The target was an XRE family transcriptional regulator from Bacillales, possibly a single domain of the full protein. Its binding site was a mostly helical surface, with a short loop running through it and a mix of basic, polar and hydrophobic side chains.

Target sequence: MVRAKLRMLRKQRGITQTFISGKLGFKHPSGYSNIENGRNGLSLEHAKIISDILGVPLEELTEDAKETFLSA

Starting antibody Fv: VH: QVQLQQSGAELVRPGTSVKISCKASGYTFTLFGIGWVKQRPGHGLEWIGDIFPAKGITNYNEKFKGKATLTADTSSSTAYMQLSSLTSEDSAVYFCATLQGEFIYWGQGTTLTVSS VL: DIQMTQSSSSFSVSLGDRTTITCKASEDIENLLAWFQQKPGNAPRLLISGASSLQTGVPSRFSGSGSGKDYTLSITSLQTEDVATYYCQQDLSDFYTFGGGTKLEIK

The two are predicted to dock like this:
Amino acid sequence: MVRAKLRMLRKQRGITQTFISGKLGFKHPSGYSNIENGRNGLSLEHAKIISDILGVPLEELTEDAKETFLSA
Amino acid sequence: QVQLQQSGAELVRPGTSVKISCKASGYTFTLFGIGWVKQRPGHGLEWIGDIFPAKGITNYNEKFKGKATLTADTSSSTAYMQLSSLTSEDSAVYFCATLQGEFIYWGQGTTLTVSS
Amino acid sequence: DIQMTQSSSSFSVSLGDRTTITCKASEDIENLLAWFQQKPGNAPRLLISGASSLQTGVPSRFSGSGSGKDYTLSITSLQTEDVATYYCQQDLSDFYTFGGGTKLEIK
């Protein structure tokens, strides 16, 4: 399921999937795009980096209040 | 009301540089990106790049890397685009626009004429 | 890059007619498509986002449809104020691309 809120926050800031994917340590933009399109879960480690890039609190990155991040 | 006010028309010589400003009002400047678009007759609309003012993060169309430099001053709520090494191909109308999910609010445009 | 093609560069149409403008993407853009209207001397105006979502303040005679690679903008009961150039734009990739534009003119 697409992480529509995450996509909106990223697009509103003009930040590319390529930029975030690189900051998360992925070689290709698909690393991040698979998180955003819901193919892969969102880990707490990745959420902290994305939160810093976007300038938003961690809780803004969930689709609802009950969503939790993947544990390591 | 969201408003983007661009600097006035420019008439410049080839080989020089120009800096176009885009002053934002009516919203929190640091929450949204500013995109820049070029329009020449017969070439439609071309996206140049965008900037996230809160972090200074930029993204450029490859065609404009080395041509355009995007900056922002959060204290004045103003975005800037510098165009360097100007040629006649740079003669165009340039727009700034907010990235509120879409290019919703646009500046009025700045006409740049590069003549020899 | 995702290329956006508008097959017609211009139409001459009569007032009151229904007009359809097409836009084709070089790959599936997942309905992340916008339509803009531009009149001479003005900035573009967002009409439709997400292929079919009408922007607030845009007359209901405008509608958008399509999916995958193929999208359309429809204008029913054409009015004089609808004379403009219309651009599609994909919003899927990191690099926004616009169609070449379709100019509507009154006969």
């Amino acid at each position: 399921m697409v992480r529509a809120k995450l996509r909106m926050l990223r697009k509103q800031r003009g930040i590319t999937q390529t930029f975030i994917s690189g900051k998360l340590g992925f070689k290709h933009p698909s690393g991040y795009s698979n998180i955003e399109n819901g193919r892969n879960g969102l880990s707490l480690e990745h959420a902290k980096i994305i939160s810093d890039i976007l300038g938003v609190p961690l809780e803004e990155l969930t689709e609802d209040a009950k969503e939790t991040f993947l544990s390591a | 009301q969201v408003q983007l006010q661009q600097s006035g028309a420019e008439l410049v010589r080839p080989g020089t540089s120009v800096k176009i400003s885009c002053k934002a009002s009516g919203y929190t400047f640091t929450l949204f990106g500013i995109g820049w678009v070029k329009q020449r007759p017969g070439h439609g609309l071309e996206w140049i790049g965008d900037i996230f003012p809160a972090k200074g993060i930029t993204n450029y169309n490859e065609k404009f890397k080395g041509k355009a430099t995007l900056t922002a001053d959060t204290s004045s709520s103003t975005a800037y685009m510098q165009l360097s090494s100007l040629t006649s191909e740079d003669s165009a109308v340039y727009f700034c626009a907010t990235l509120q999910g879409e290019f919703i609010y646009w500046g009025q445009g700045t006409t740049l004429t590069v003549s020899s | 890059d995702i290329q956006m093609t508008q097959s017609s560069s211009s139409f001459s149409v009569s007032l009151g007619d229904r007009t359809t403008i097409t836009c084709k993407a070089s790959e599936d853009i997942e309905n992340l498509l916008a339509w803009f209207q531009q009149k001479p001397g003005n900035a573009p105006r967002l009409l439709i986002s997400g292929a079919s979502s009408l922007q607030t303040g845009v007359p209901s005679r405008f509608s958008g449809s399509g999916s995958g690679k193929d999208y359309t903008l429809s204008i029913t009961s054409l009015q004089t104020e609808d004379v403009a150039t219309y651009y599609c734009q994909q919003d899927l990739s990191d690099f926004y691309t616009f169609g070449g534009g379709t100019k509507l003119e009154i006969k």

The structures and outcomes were computed rather than measured, so every effect on binding should be read as a prediction. Antibody residues are marked HC (heavy chain) or LC (light chain) and numbered sequentially along each chain; residues without either label belong to the target. Each mutant was compared with the parent sequence, meaning the best design at that point.

The first mutant combined HC p.Phe52Gln and HC p.Ile57Leu in CDR-H2 and was predicted to bind far more weakly. HC Phe52 had rested against Arg13, Ile15 and Leu54, and HC Ile57 against Ile15 and Phe19. The mutant could not be placed reliably on the target. Losing an aromatic ring from this largely hydrophobic patch was a plausible cause, although the two mutations were not separated.

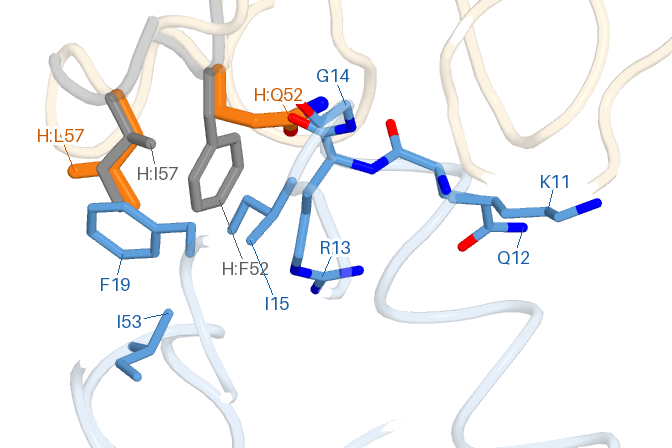
HC p.Phe52Gln and HC p.Ile57Leu overlaid on the parent pose, with old side chains in gray, new ones in orange and target residues, including Arg13, Ile15 and Phe19, in blue. Throughout, dashed lines are the polar contacts of just the one model drawn; the description keeps to bonds found in a majority of the models.

With HC p.Lys55Val, also in CDR-H2, computed binding went down. The lysine had hydrogen-bonded to the backbone of Asp52, whereas the short, nonpolar valine only grazed Arg13. The antibody shifted, losing its CDR-H1 contacts with Gln12 and the packing of HC Asp50 against Gly14. New contacts, including a salt bridge from LC Glu30 to Arg39, apparently did not compensate.

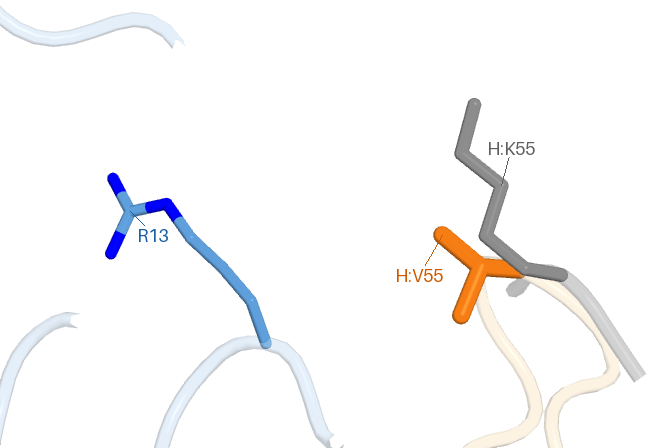
HC p.Lys55Val near Arg13, with the parent overlaid on the mutant pose.

Pairing HC p.Ile57Leu with LC p.Asp94Thr was strongly disfavored by the calculation. In CDR-L3, LC Asp94 had lain against Thr16 and Gln17 and hydrogen-bonded to the backbone of Gln17 and Thr18 and to the Thr18 side chain. No dependable complex emerged for the mutant. Threonine may have been unable to reproduce the carboxylate's network, or leucine may have fitted Ile15 and Phe19 less well.

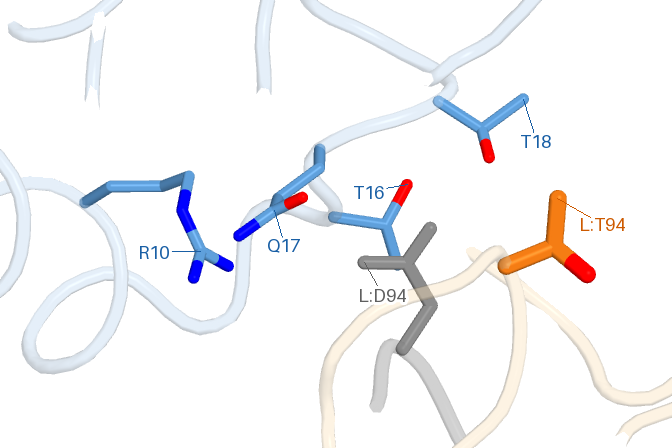
LC p.Asp94Thr beside Arg10, Thr16, Gln17 and Thr18.

HC p.Leu99Asp, in CDR-H3, was predicted to be very harmful. The leucine had packed against Gln12, and with aspartate the binding position became uncertain. The cost of moving a charged group out of water and into a packing site offered a likely explanation.

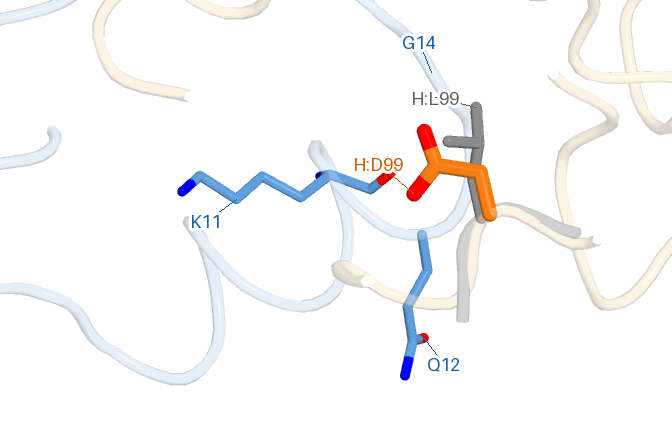
HC p.Leu99Asp overlaid on the parent pose near Lys11, Gln12 and Gly14.

The CDR-H1 mutant HC p.Leu31Arg was predicted to bind more tightly and became the parent sequence. Leucine had only brushed Gln12 and Arg13. Arginine sat close to Arg13, where two positive charges would ordinarily repel, so its contacts did not explain the gain.

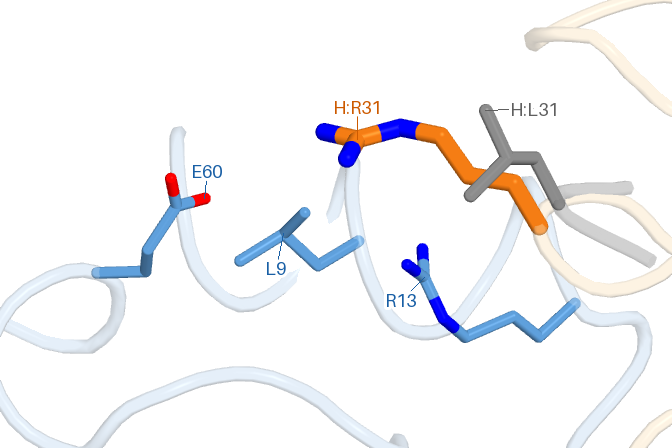
HC p.Leu31Arg with Leu9, Arg13 and Glu60.

When HC p.Lys55Asp was combined with HC p.Leu99Asp, computed binding went down sharply. In this parent, HC Lys55 made a salt bridge to Asp52 as well as its hydrogen bond, and HC Leu99 still lay against Gln12. The mutant gave no trustworthy arrangement. Reversing the charge next to Asp52 may have contributed, but HC p.Leu99Asp had already caused a large predicted loss alone.

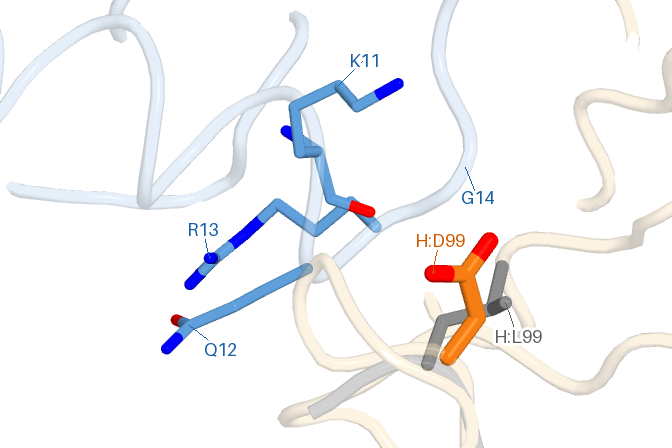
HC p.Leu99Asp superimposed on the parent pose beside Lys11, Gln12, Arg13 and Gly14.

HC p.Ile34Met together with HC p.Asp50Thr was favored by the calculation, and both mutations were carried forward. HC position 34, in CDR-H1, had no consistent target contact before or after. In CDR-H2, threonine kept the aspartate's packing against Gly14 and added a hydrogen bond to its backbone, while LC Glu30 gained a salt bridge to Arg7. A small hydroxyl side chain seemed well suited to the accessible backbone of a glycine, but neither mutation could be credited alone.

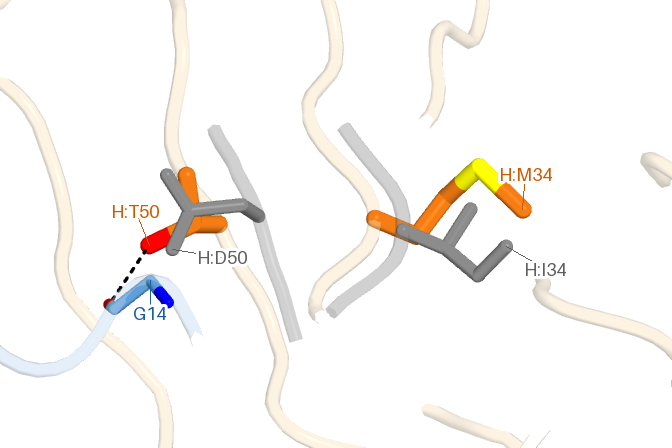
HC p.Asp50Thr and HC p.Ile34Met with Gly14.

LC p.Asp91Glu, in CDR-L3, left computed binding about the same and was not kept. The backbone hydrogen bond to Lys11 survived, but the longer side chain lost the salt bridge to it. This suggested that the bridge was dispensable in this setting.

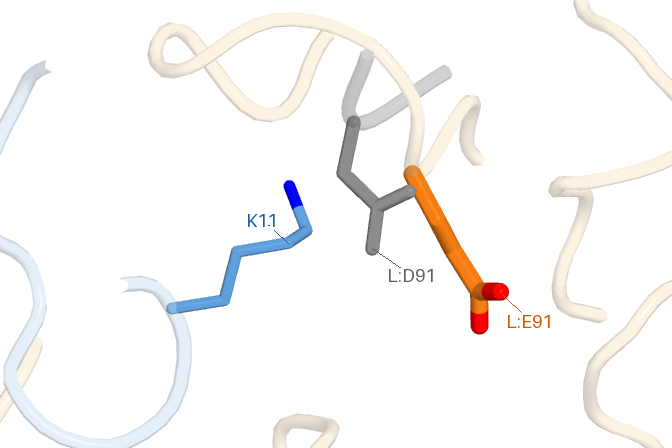
LC p.Asp91Glu beside Lys11.

In CDR-H1, HC p.Phe32Arg was expected to help, and it entered the parent sequence. Phenylalanine had packed against Gln12, while arginine made only glancing contact with Gln12 and Arg13. These lighter contacts gave no clear reason for the improvement.

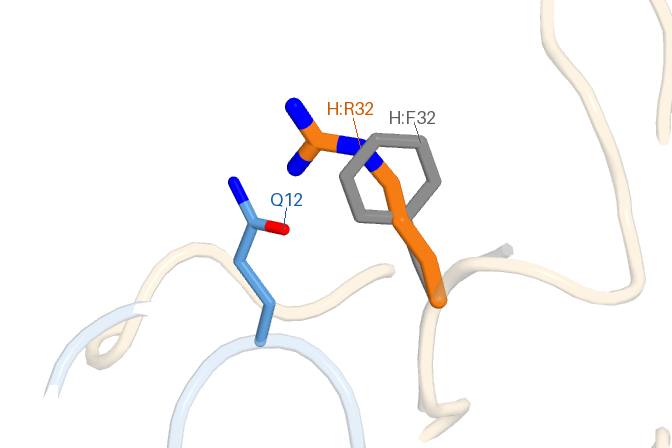
HC p.Phe32Arg beside Gln12.

Changing that position again with HC p.Arg32Asn was expected to hurt, so the arginine stayed. Asparagine skimmed Gln12 and Arg13 much as arginine had, but the salt bridge between LC Glu30 and Arg7 disappeared. The effect may have been indirect, since the local contacts did not distinguish the two side chains.

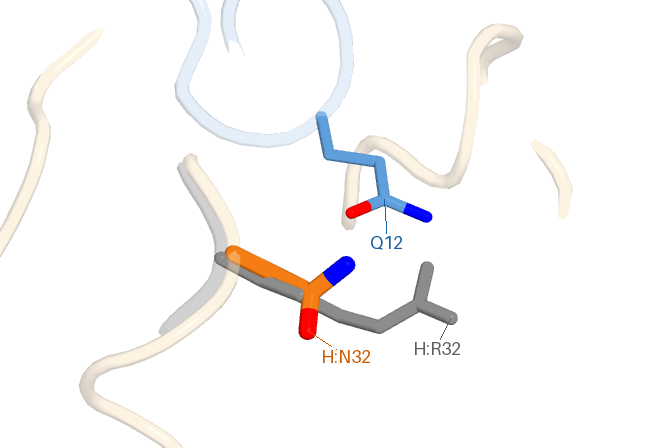
HC p.Arg32Asn beside Gln12.

The mutant carrying HC p.Arg31Asp and HC p.Leu99Gln was predicted to bind more weakly. HC Asp31 removed the like-charge pairing with Arg13 but scarcely reached that residue and formed no salt bridge. HC Gln99 only grazed Gln12, where leucine had packed. The bridge from LC Glu30 to Arg7 was also lost, and added contacts with Gly14, Thr16 and Gln17 evidently fell short of compensating. Either mutation could have been responsible.

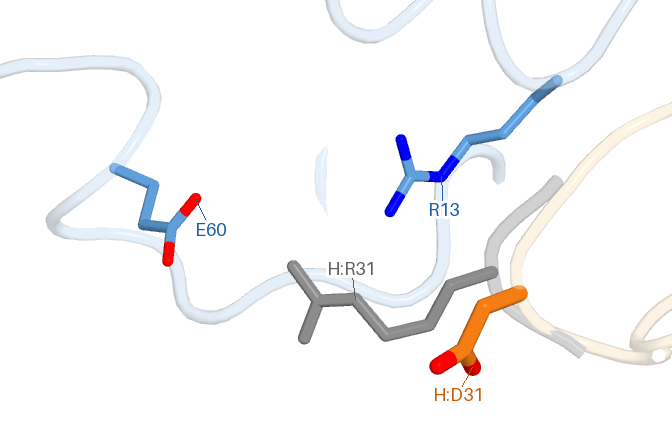
HC p.Arg31Asp with Arg13 and Glu60.

LC p.Leu32Asn, in CDR-L1, was predicted to be harmless but offered no advantage, and the parent sequence was retained. Leucine had lightly touched Arg7 and Lys11, and asparagine formed a hydrogen bond to Lys11. That bond may simply have replaced comparable bonds to water.

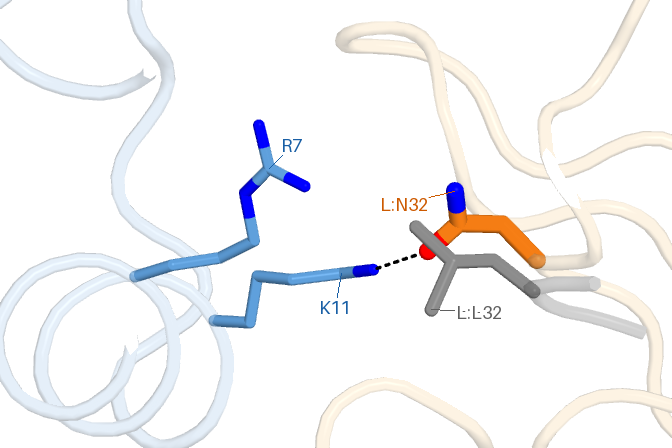
LC p.Leu32Asn with Arg7 and Lys11.

The calculation was essentially indifferent to HC p.Thr50Tyr, which was not adopted. Tyrosine exchanged the threonine's hydrogen bond to the Gly14 backbone for packing against Gly14 and Thr16. HC Arg32 gained a hydrogen bond to Gln12 but came close to the like charge of Arg13, HC Leu99 met Lys11, and LC Glu30 lost its bridge to Arg7. The gains and losses appeared to cancel.

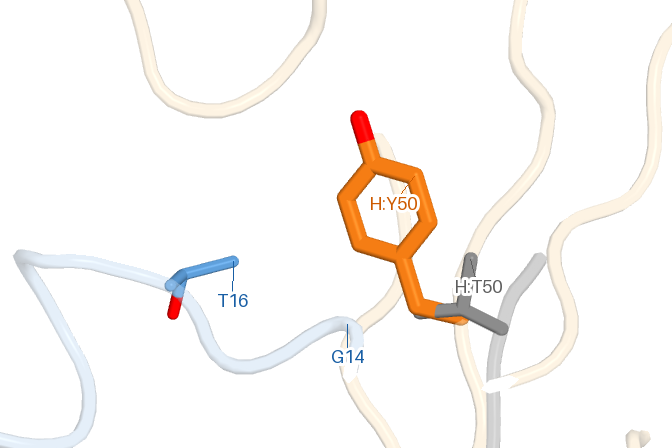
HC p.Thr50Tyr with Gly14 and Thr16.

After LC p.Tyr96Leu in CDR-L3, computed binding was about level, and the parent sequence again stood. Tyrosine had made only marginal contact with Lys11 and Gly14, and leucine made none that persisted. The ring had probably contributed little to the interface.

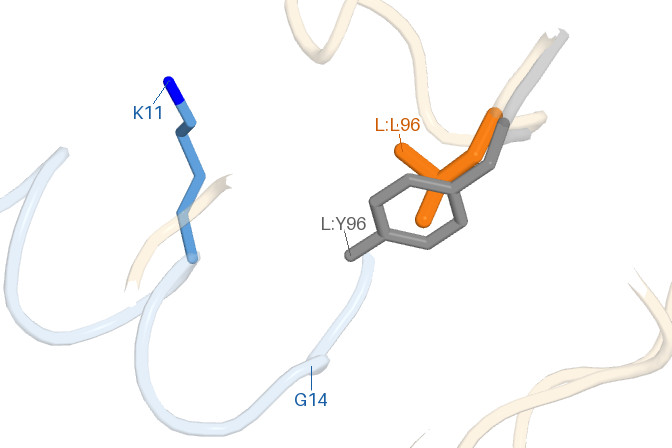
LC p.Tyr96Leu with Lys11 and Gly14.

HC p.Gly33Arg, in CDR-H1, was expected to hurt severely. The glycine had joined Gln12 through a hydrogen bond between their backbones, and the arginine mutant had no reliable binding mode. Such a close approach of two main chains probably left no room for a large side chain.

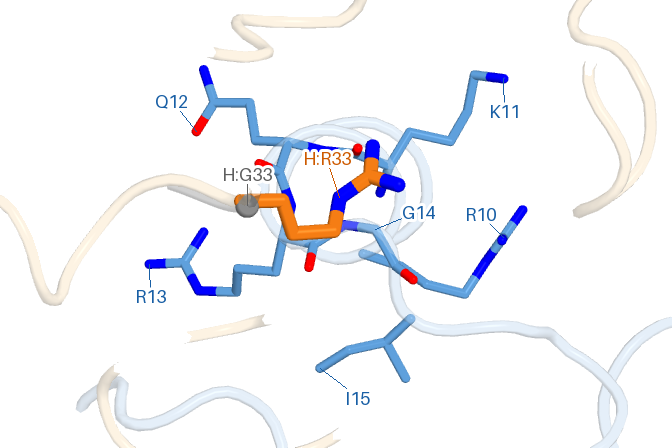
HC p.Gly33Arg overlaid on the parent pose along the stretch from Arg10 to Ile15.

With both HC p.Gly33Tyr and HC p.Phe52Tyr, the antibody was predicted to bind far more weakly. The parent residues had supplied the backbone bond to Gln12 and the packing against Arg13, Ile15 and Leu54, but the mutant's placement was too uncertain to assign contacts. Crowding at HC position 33 would agree with the arginine result. The effect of the extra hydroxyl at HC position 52 remained unresolved.

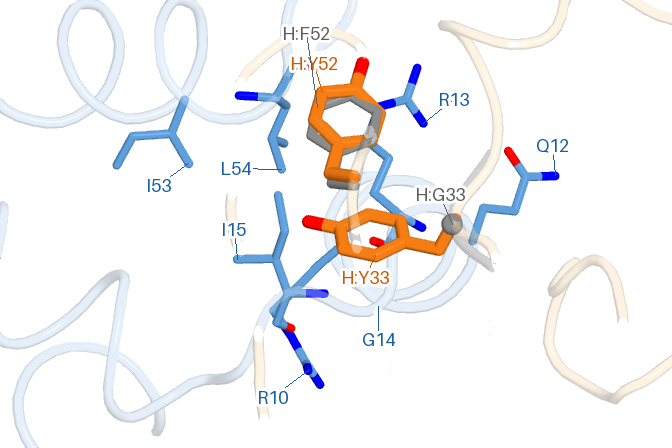
HC p.Gly33Tyr and HC p.Phe52Tyr overlaid on the parent pose near Gln12, Arg13, Ile15 and Leu54.

The combination of HC p.Asn59Leu and LC p.Asp94Gly was disfavored by the calculation. In CDR-H2, leucine extended the asparagine's contact with Thr16 to include Ile15 and Phe19. Glycine gave up the aspartate's hydrogen bonds to Gln17 and Thr18 and merely brushed Arg10, Ile15 and Thr16. Elsewhere, HC Thr50 traded its hydrogen bond to Gly14 for packing, HC Glu102 formed a salt bridge to Lys11, and the LC Leu92 backbone bonded to Arg10. Loss of the aspartate's network plausibly outweighed the additions, though neither mutation was tested alone.

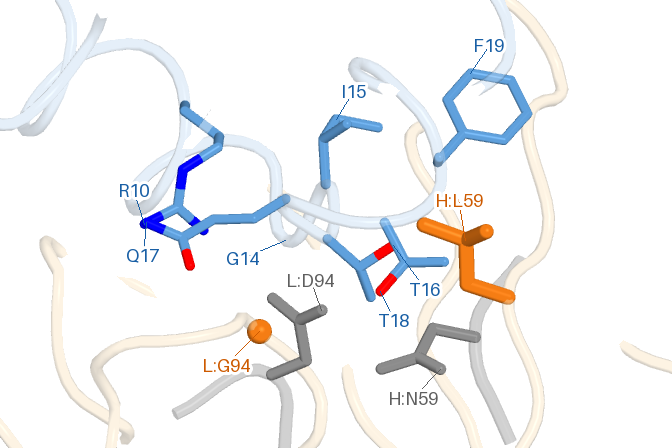
LC p.Asp94Gly and HC p.Asn59Leu with Arg10 and the stretch from Gly14 to Phe19.

LC p.Asp94Phe sent computed binding steeply down. The ring lay against Pro29 instead of Thr16 and Gln17, and the hydrogen bonds to Gln17 and Thr18 were gone. LC Asp91 also lost its backbone bond to Lys11, and HC Arg31 no longer sat near Arg13. A bulky nonpolar group seemed a poor substitute for a compact hydrogen-bond acceptor, in keeping with the threonine and glycine mutants, which also lacked the carboxylate.

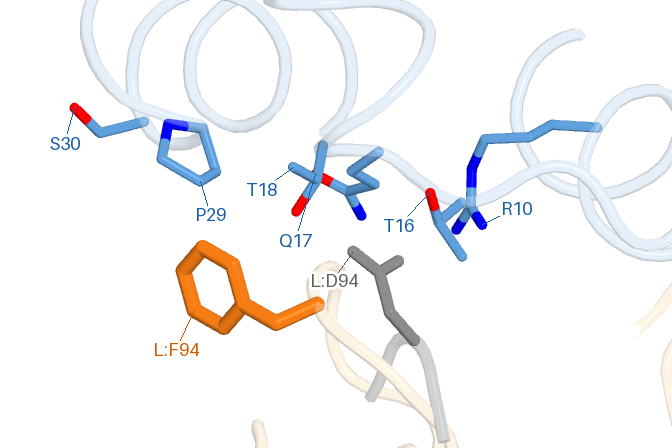
LC p.Asp94Phe with Thr16, Gln17, Thr18 and Pro29.

The best design overall carried HC p.Leu31Arg, HC p.Phe32Arg, HC p.Ile34Met and HC p.Asp50Thr, with the light chain unchanged. It was predicted to bind far more tightly than the starting antibody, and its interface was modeled with confidence.

Final sequence: VH: QVQLQQSGAELVRPGTSVKISCKASGYTFTRRGMGWVKQRPGHGLEWIGTIFPAKGITNYNEKFKGKATLTADTSSSTAYMQLSSLTSEDSAVYFCATLQGEFIYWGQGTTLTVSS VL: DIQMTQSSSSFSVSLGDRTTITCKASEDIENLLAWFQQKPGNAPRLLISGASSLQTGVPSRFSGSGSGKDYTLSITSLQTEDVATYYCQQDLSDFYTFGGGTKLEIK

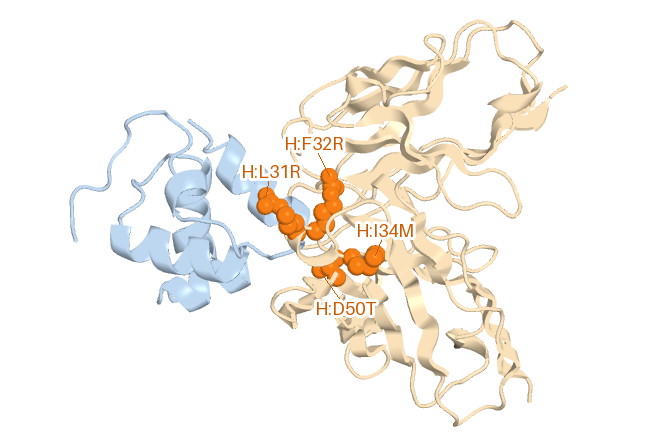
The whole final complex, with the target in pale blue, the antibody in pale orange and the side chains that differ from the start as orange spheres.

Taken together, the predictions favored a binder that hydrogen-bonded to the target backbone between Gln12 and Thr18 and covered the neighboring hydrophobic patch. That meant glycine at HC 33 for a close approach to Gln12, and aspartate at LC 94 for Gln17 and Thr18. It also meant a nonpolar leucine at HC 99 against Gln12 and a long, positive lysine at HC 55 reaching Asp52. Aromatic HC Phe52 and aliphatic HC Ile57 covered Ile15, Phe19 and Leu54, although both were changed only in double mutants. The calculation also preferred arginine at HC 31 and HC 32, for reasons the contacts left unclear, and HC Thr50 paired with HC Met34.

The predictions tolerated tyrosine at HC 50, asparagine at LC 32, glutamate at LC 91 and leucine at LC 96. They argued against bulk at HC 33, a negative charge at HC 99, a short nonpolar side chain at HC 55, asparagine at HC 32, and giving up the carboxylate at LC 94.